# Substitutions in a nanobody against an Archangium protein

The target is a chitin-binding type-2 domain-containing protein from Archangium.

Target sequence: MPSALSRLLCAGVLVSLGGPGCVRSDDCDYRYRCVGGSQYEWCNVGSDFEIHRTLLECKAPNSACIQEDEDSVQCVLAPATVCDASFVDRCEGTWRVYCNERLGWVQAVDCVTLGRTGCLVDAALGKAVCD

Starting nanobody, numbered sequentially: QVKLQESGGGLVQPGGSLRLSCASSVPVSSLGFMGWYRQAPGKQRELVAGISSDGKTYYADSVKGRFTISRDDAKNTVFLQMNSLTTEDTAVYYCNADFIGPTGARAYWGQGTQVTVSS

The two are predicted to dock like this:
């Protein structure tokens, strides 16, 4: 088990053996990171206060992983579909398939999981909304 | 979007106590692991105490026996009771929460509250 003194020496004194690159046991330089098309890694501090890297899955239909920043990933409709001016929202059963304009990608959400009864297309706006 | 707001920091003498609060804009029962981190000047941010969704608590060795984390679901708040404070506890304290859901996963951080222990 590295001691506090060992970590200080490793981080500062002997070098540049890879720069400031000694990783303390409590360091995560990301919280969530995409690691495959549909998978992401959660860097967390477990009950032993050691870093654990847990592999998690973006679940269908949002099974494509997109990195947003070092603290977040998004799971988007697979195959990953960019929103452009021609994208038209739709309902597939109770599911709303829509452009997430902040991300620039298409996502799907089940309106029933959000406590609504279904999905409707608002023809005036060209948007799918939960009812 | 989850918002976390810390309060309860301040100046205290060695041996004193403070209680930090982290109010959440959503039910804390809907969040995963929640924790308190601290960062002293020139140091890396470190986990101090955590509480899992099932209520299990975790403490860094440096605070065991002195700090207690707790959760009040009715108030949507997580607390950190800090007793027997020393100058080594001086830092900005941040509340943190994980959320893992069907459209992604994200960590949320509060803005921080300053704790200063000095005579």
């Amino acid at each position: 088990m590295p001691s506090a003194l060992s970590r200080l020496l490793c981080a500062g004194v002997l070098v540049s053996l890879g720069g400031p690159g000694c990783v303390r046991s409590d360091d995560c330089d990301y919280r969530y990171r995409c690691v495959g098309g549909s998978q992401y890694e959660w860097c967390n501090v477990g009950s032993d206060f050691e870093i654990h890297r847990t592999l998690l899955e973006c679940k269908a239909p949002n099974s494509a992983c997109i990195q947003e920043d070092e603290d977040s990933v998004q799971c988007v409709l697979a195959p990953a579909t960019v929103c452009d001016a021609s994208f038209v929202d739709r309902c597939e059963g109770t599911w709303r398939v829509y452009c997430n304009e902040r991300l620039g990608w298409v996502q799907a959400v089940d309106c029933v999981t959000l406590g609504r009864t279904g999905c409707l297309v608002d023809a005036a706006l060209g948007k799918a909304v939960c009812d | 979007q989850v918002k976390l707001q810390e309060s309860g920091g301040g100046l205290v003498q060695p041996g004193g106590s403070l209680r930090l609060s982290c109010a959440s804009s959503v039910p804390v029962s809907s969040l995963g692991f929640m924790g308190w981190y601290r960062q002293a000047p020139g140091k890396q941010r470190e986990l101090v105490a955590g509480i899992s969704s099932d209520g299990k608590t975790y403490y860094a060795d440096s605070v065991k026996g002195r700090f207690t984390i707790s959760r009040d679901d009715a108030k949507n708040t997580v607390f950190l009771q800090m007793n027997s404070l020393t100058t080594e506890d001086t830092a900005v304290y941040y509340c943190n929460a994980d959320f893992i859901g069907p459209t992604g996963a994200r960590a949320y951080w509060g803005q921080g509250t300053q704790v200063t222990v000095s005579s």

Every structure and every effect on binding here is a computational prediction, not a measurement.

## CDR2 and the target's S47

The first mutant is Y58V, replacing a binder tyrosine that packs against the target's S47. Compared with the starting design, the predicted outcome is a gain. Valine keeps S47 and also touches the target's F49, perhaps because a compact hydrophobic side chain fits more snugly beside that ring. This mutant becomes the template, the design that further substitutions build on.

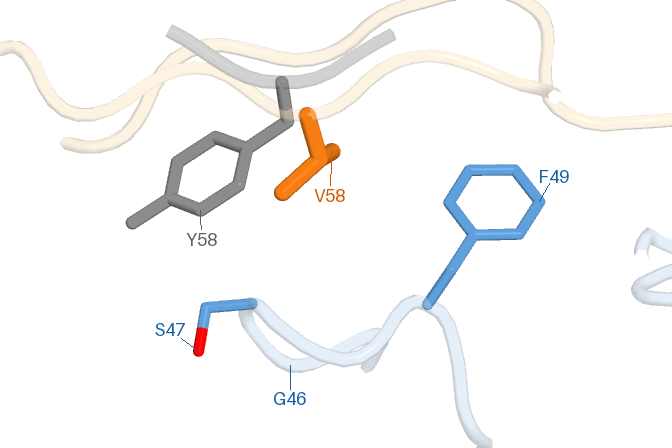
Y58V near the target's G46, S47 and F49, with the old side chain gray, the new one orange and target residues blue. These views use one predicted model apiece and draw its polar contacts as dashes; only those that persist from model to model count as bonds in the text.

## CDR3 along the target's strands

P102I replaces a binder proline that only grazes the target's N62 and C75. What it produces is weaker predicted binding. Isoleucine reaches the target's T113, but proline's rigidity may matter more for shaping the loop. The proline stays.

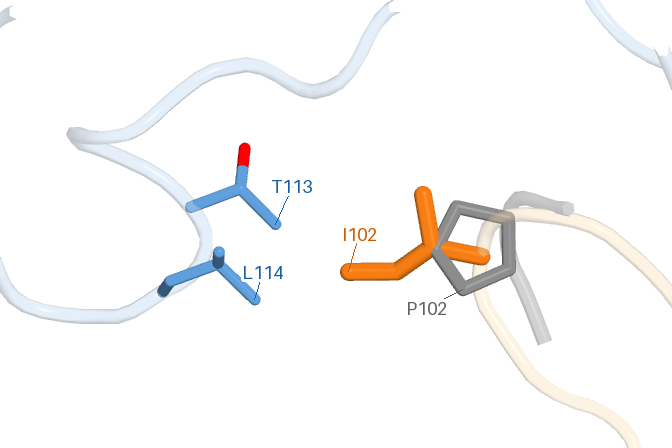
P102I with the target's T113 and L114.

A107R changes a binder alanine that rests against the target's R31 and D71 and forms a backbone hydrogen bond with D71. With it introduced, binding is expected to improve. Arginine keeps those contacts and adds a salt bridge to D71. That probably outweighs both the nearby positive charge of R31 and the loss of two contacts elsewhere, binder L47 with target F49 and binder N96 with target R31. A107R joins the template.

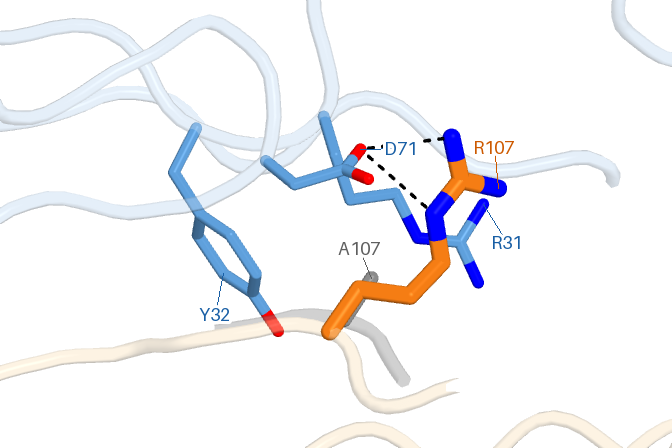
A107R with the target's R31, Y32 and D71.

Binder T103 pairs backbone to backbone with the target's C75, and both touches and hydrogen-bonds to target Q107. T103W is worth a look because predicted binding hardly moves. Tryptophan keeps the C75 pairing and trades Q107 for a hydrogen bond to the target's A108 backbone and packing on V109. The backbone pairing may be what counts here. The template keeps threonine.

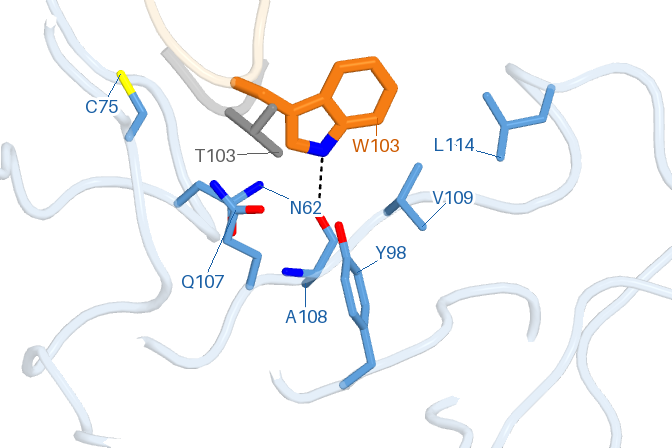
T103W with target residues including C75, Q107, A108 and V109.

## Around the target's R31, Y32 and W42

D98L replaces a binder aspartate that forms a salt bridge with the target's R31, hydrogen-bonds to Y32 and lies against W42. The predicted direction for binding is sharply downward. No reliable pose emerges, so new contacts cannot be read. Leucine is similar in size but can make neither polar interaction, which is the likely problem. D98 stays.

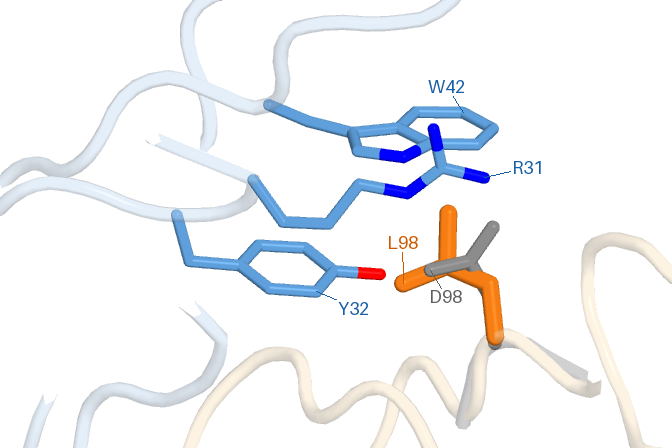
D98L laid onto the template's pose, with the target's R31, Y32 and W42.

D98Y puts an aromatic ring at the same spot beside R31, Y32 and W42. Against the template, the computed outcome is a large loss, with no dependable placement of the binder. Tyrosine can hydrogen-bond, but it is uncharged and much longer, so it probably cannot stand in for the carboxylate.

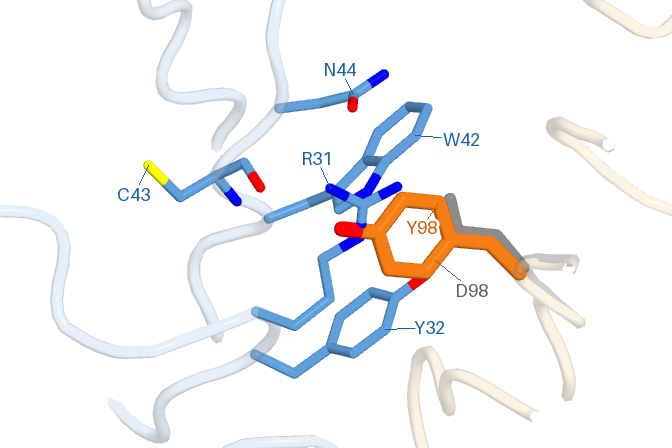
D98Y laid onto the template's pose, with the target's R31, Y32, W42, C43 and N44.

In the binder's CDR1, F33P replaces a phenylalanine packed against the target's W42. What it produces is essentially unaltered predicted binding. Proline touches W42 too, suggesting that a smaller nonpolar surface is enough. The template keeps F33.

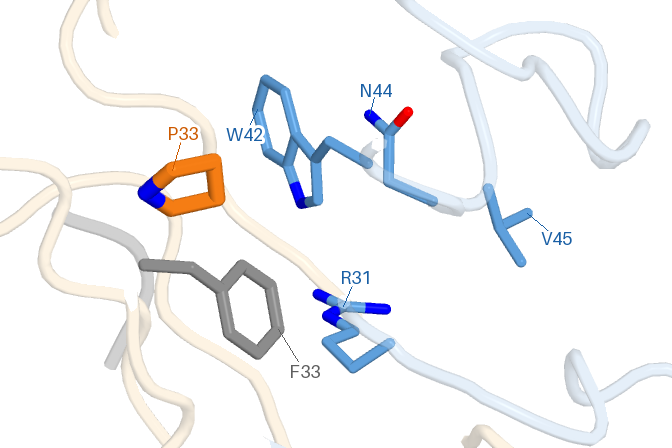
F33P with the target's R31, W42, N44 and V45.

## CDR2 and CDR3 together

This mutant combines V58Y, T103V and R106K. Binder V58 touches the target's S47 and F49, and T103 meets C75 and Q107. Binder R106 forms a salt bridge with the target's E68, packs and hydrogen-bonds with S72, and sits near the like-charged target R102.

With all three introduced, binding is expected to stay about the same. Tyrosine touches G46 and S47, while valine keeps the C75 pairing and Q107 packing. Lysine retains only the S72 packing, shedding both the polar bonds and the close approach to R102. Since Y58V alone was favored, its reversal may be offset by the other substitutions, but their effects cannot be separated. None is kept.

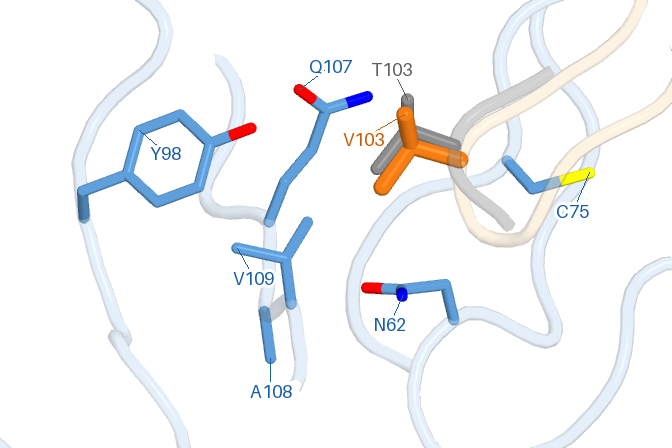
T103V with target residues including C75, Q107 and V109.

## CDR3 facing the target's aromatic patch

Binder I100 lies against the target's Y32 and W42. I100N is worth a look because it severely impairs predicted binding, leaving no trustworthy pose. A polar amide is probably a poor substitute for a hydrocarbon covering these rings. I100 stays.

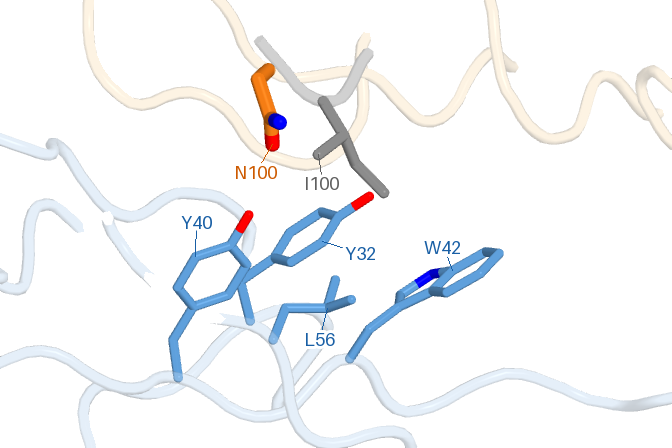
I100N laid onto the template's pose, with the target's Y32, Y40, W42 and L56.

F33R, F99D and R107N come together. Binder F33 touches the target's W42, F99 only brushes Y32, and R107 holds the salt bridge to D71. Predicted binding heads steeply downward, and the complex has no convincing arrangement. Putting charges near aromatic rings or removing the salt bridge could each contribute, so no single substitution takes the blame. The template stands.

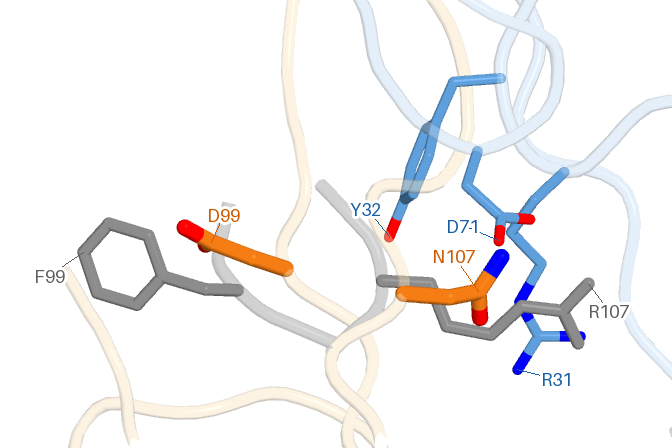
R107N and F99D laid onto the template's pose, with the target's R31, Y32 and D71.

The next mutant carries D98G, A105L and R107I. Binder D98 and R107 pair with the target's R31 and D71 respectively, while A105 sits against Y32 and Y40 and hydrogen-bonds through its backbone to V73. The modelled outcome is a large loss, without a reliable pose. Both salt bridges become impossible, and leucine may crowd the alanine's space, though nothing isolates these effects. All three are dropped.

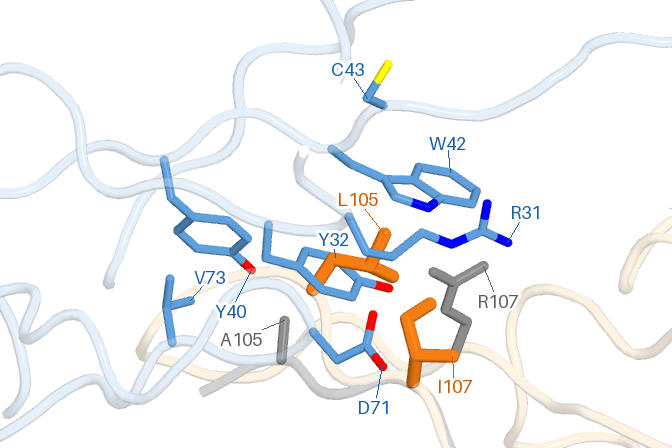
R107I and A105L laid onto the template's pose, with target residues including R31, Y32, Y40, D71 and V73.

D98V swaps the binder aspartate facing R31, Y32 and W42 for a small branched side chain. It produces far weaker predicted binding and no settled pose. Valine is compact, so excess bulk is unlikely to be the whole story at this position.

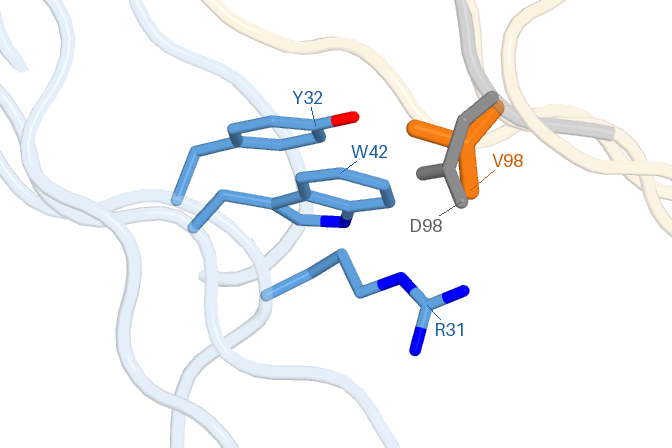
D98V laid onto the template's pose, with the target's R31, Y32 and W42.

D98N offers the same three target residues an amide in place of the carboxylate. If it is introduced, binding is expected to weaken greatly, again with no credible pose. Asparagine keeps the shape and can still hydrogen-bond, so this is the clearest sign that the negative charge facing R31 matters. The template retains D98.

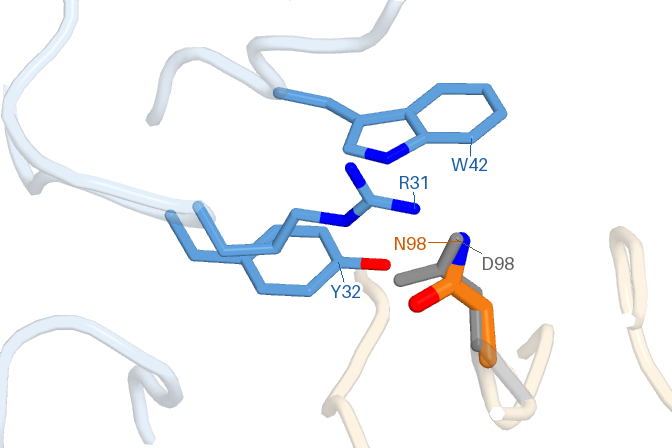
D98N laid onto the template's pose, with the target's R31, Y32 and W42.

## The edge of CDR2

Binder Y59 makes only glancing contact with the target's F49. Y59V is informative because it leaves predicted binding about where it was. Valine is just as marginal to F49, so this side chain probably contributes little. It is not carried forward.

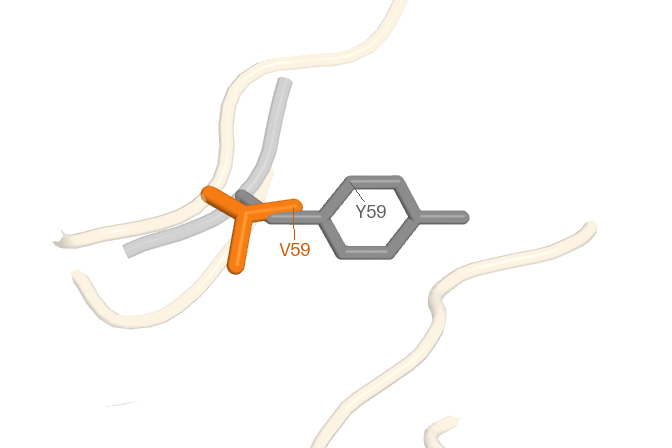
Y59V, with no target residue close enough to be drawn.

## The target's D71 to Q74 and W42

R107Q replaces the binder arginine that lies against the target's R31 and D71 and forms the salt bridge with D71. The predicted direction is sharply downward, with no dependable pose. Glutamine cannot form that bridge, but neither could the starting alanine, which did hold a pose. The contacts therefore do not explain the size of the drop. R107 stays.

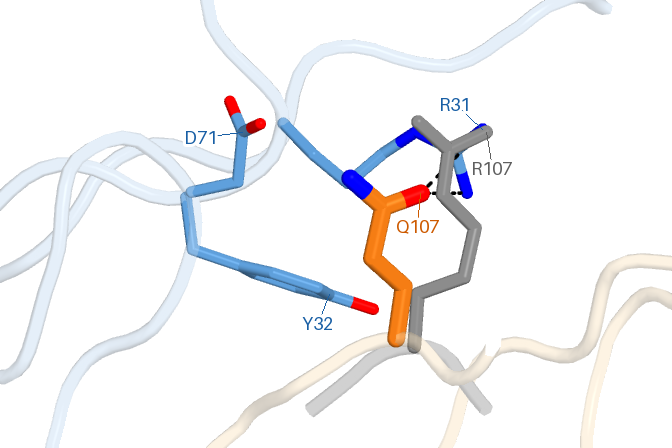
R107Q laid onto the template's pose, with the target's R31, Y32 and D71.

G32A, G104F and R106K are made together. Binder G32 has no consistent target contact, G104 skims the target's V73, Q74 and C75, and R106 engages E68 and S72 near target R102.

Relative to the template, the predicted outcome is a gain. Alanine now touches the target's W42, phenylalanine lies against Q74, and lysine keeps only the S72 packing. Elsewhere, binder L47 regains target F49 and binder T103 lets go of target Q107. Replacing two glycines may add contact surface and stiffen the loops, but no one substitution can be credited. All three are kept.

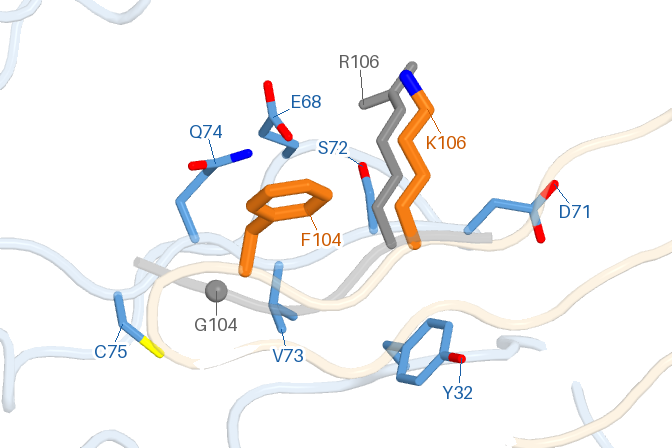
R106K and G104F with target residues including E68, S72, V73 and Q74.

## What the target wants from a binder

The best design carries G32A, Y58V, G104F, R106K and A107R. Its interface is confidently modelled, and its predicted binding is far better than the start's.

Final sequence: QVKLQESGGGLVQPGGSLRLSCASSVPVSSLAFMGWYRQAPGKQRELVAGISSDGKTVYADSVKGRFTISRDDAKNTVFLQMNSLTTEDTAVYYCNADFIGPTFAKRYWGQGTQVTVSS

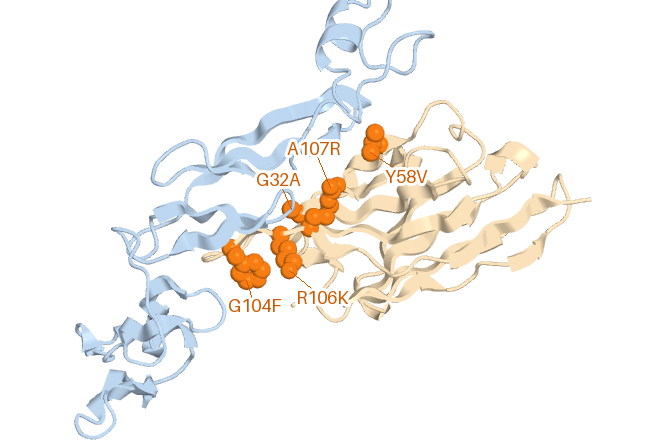
The final complex, with the target pale blue, the binder pale orange and the side chains that differ from the start as orange spheres.

The predictions favor two charged anchors on the binder: aspartate at 98 facing the target's R31, and arginine at 107 facing D71. Between them, hydrophobic I100 covers the target's Y32, W42 and L56, with binder A32 and F33 also against W42.

They also favor a CDR3 whose backbone pairs with the target, through binder 103, 105 and 107 to C75, V73 and D71. The side chain at 103 appears flexible in identity, while proline is preferred to isoleucine at 102. F104 and K106 are supported only as a set with A32. Around the target's F49, compact valine at binder 58 is favored alongside L47 and A60, and 59 seems to matter little.

The predictions argue most strongly against removing the charge at 98, even with asparagine, and against putting asparagine at 100 or glutamine at 107.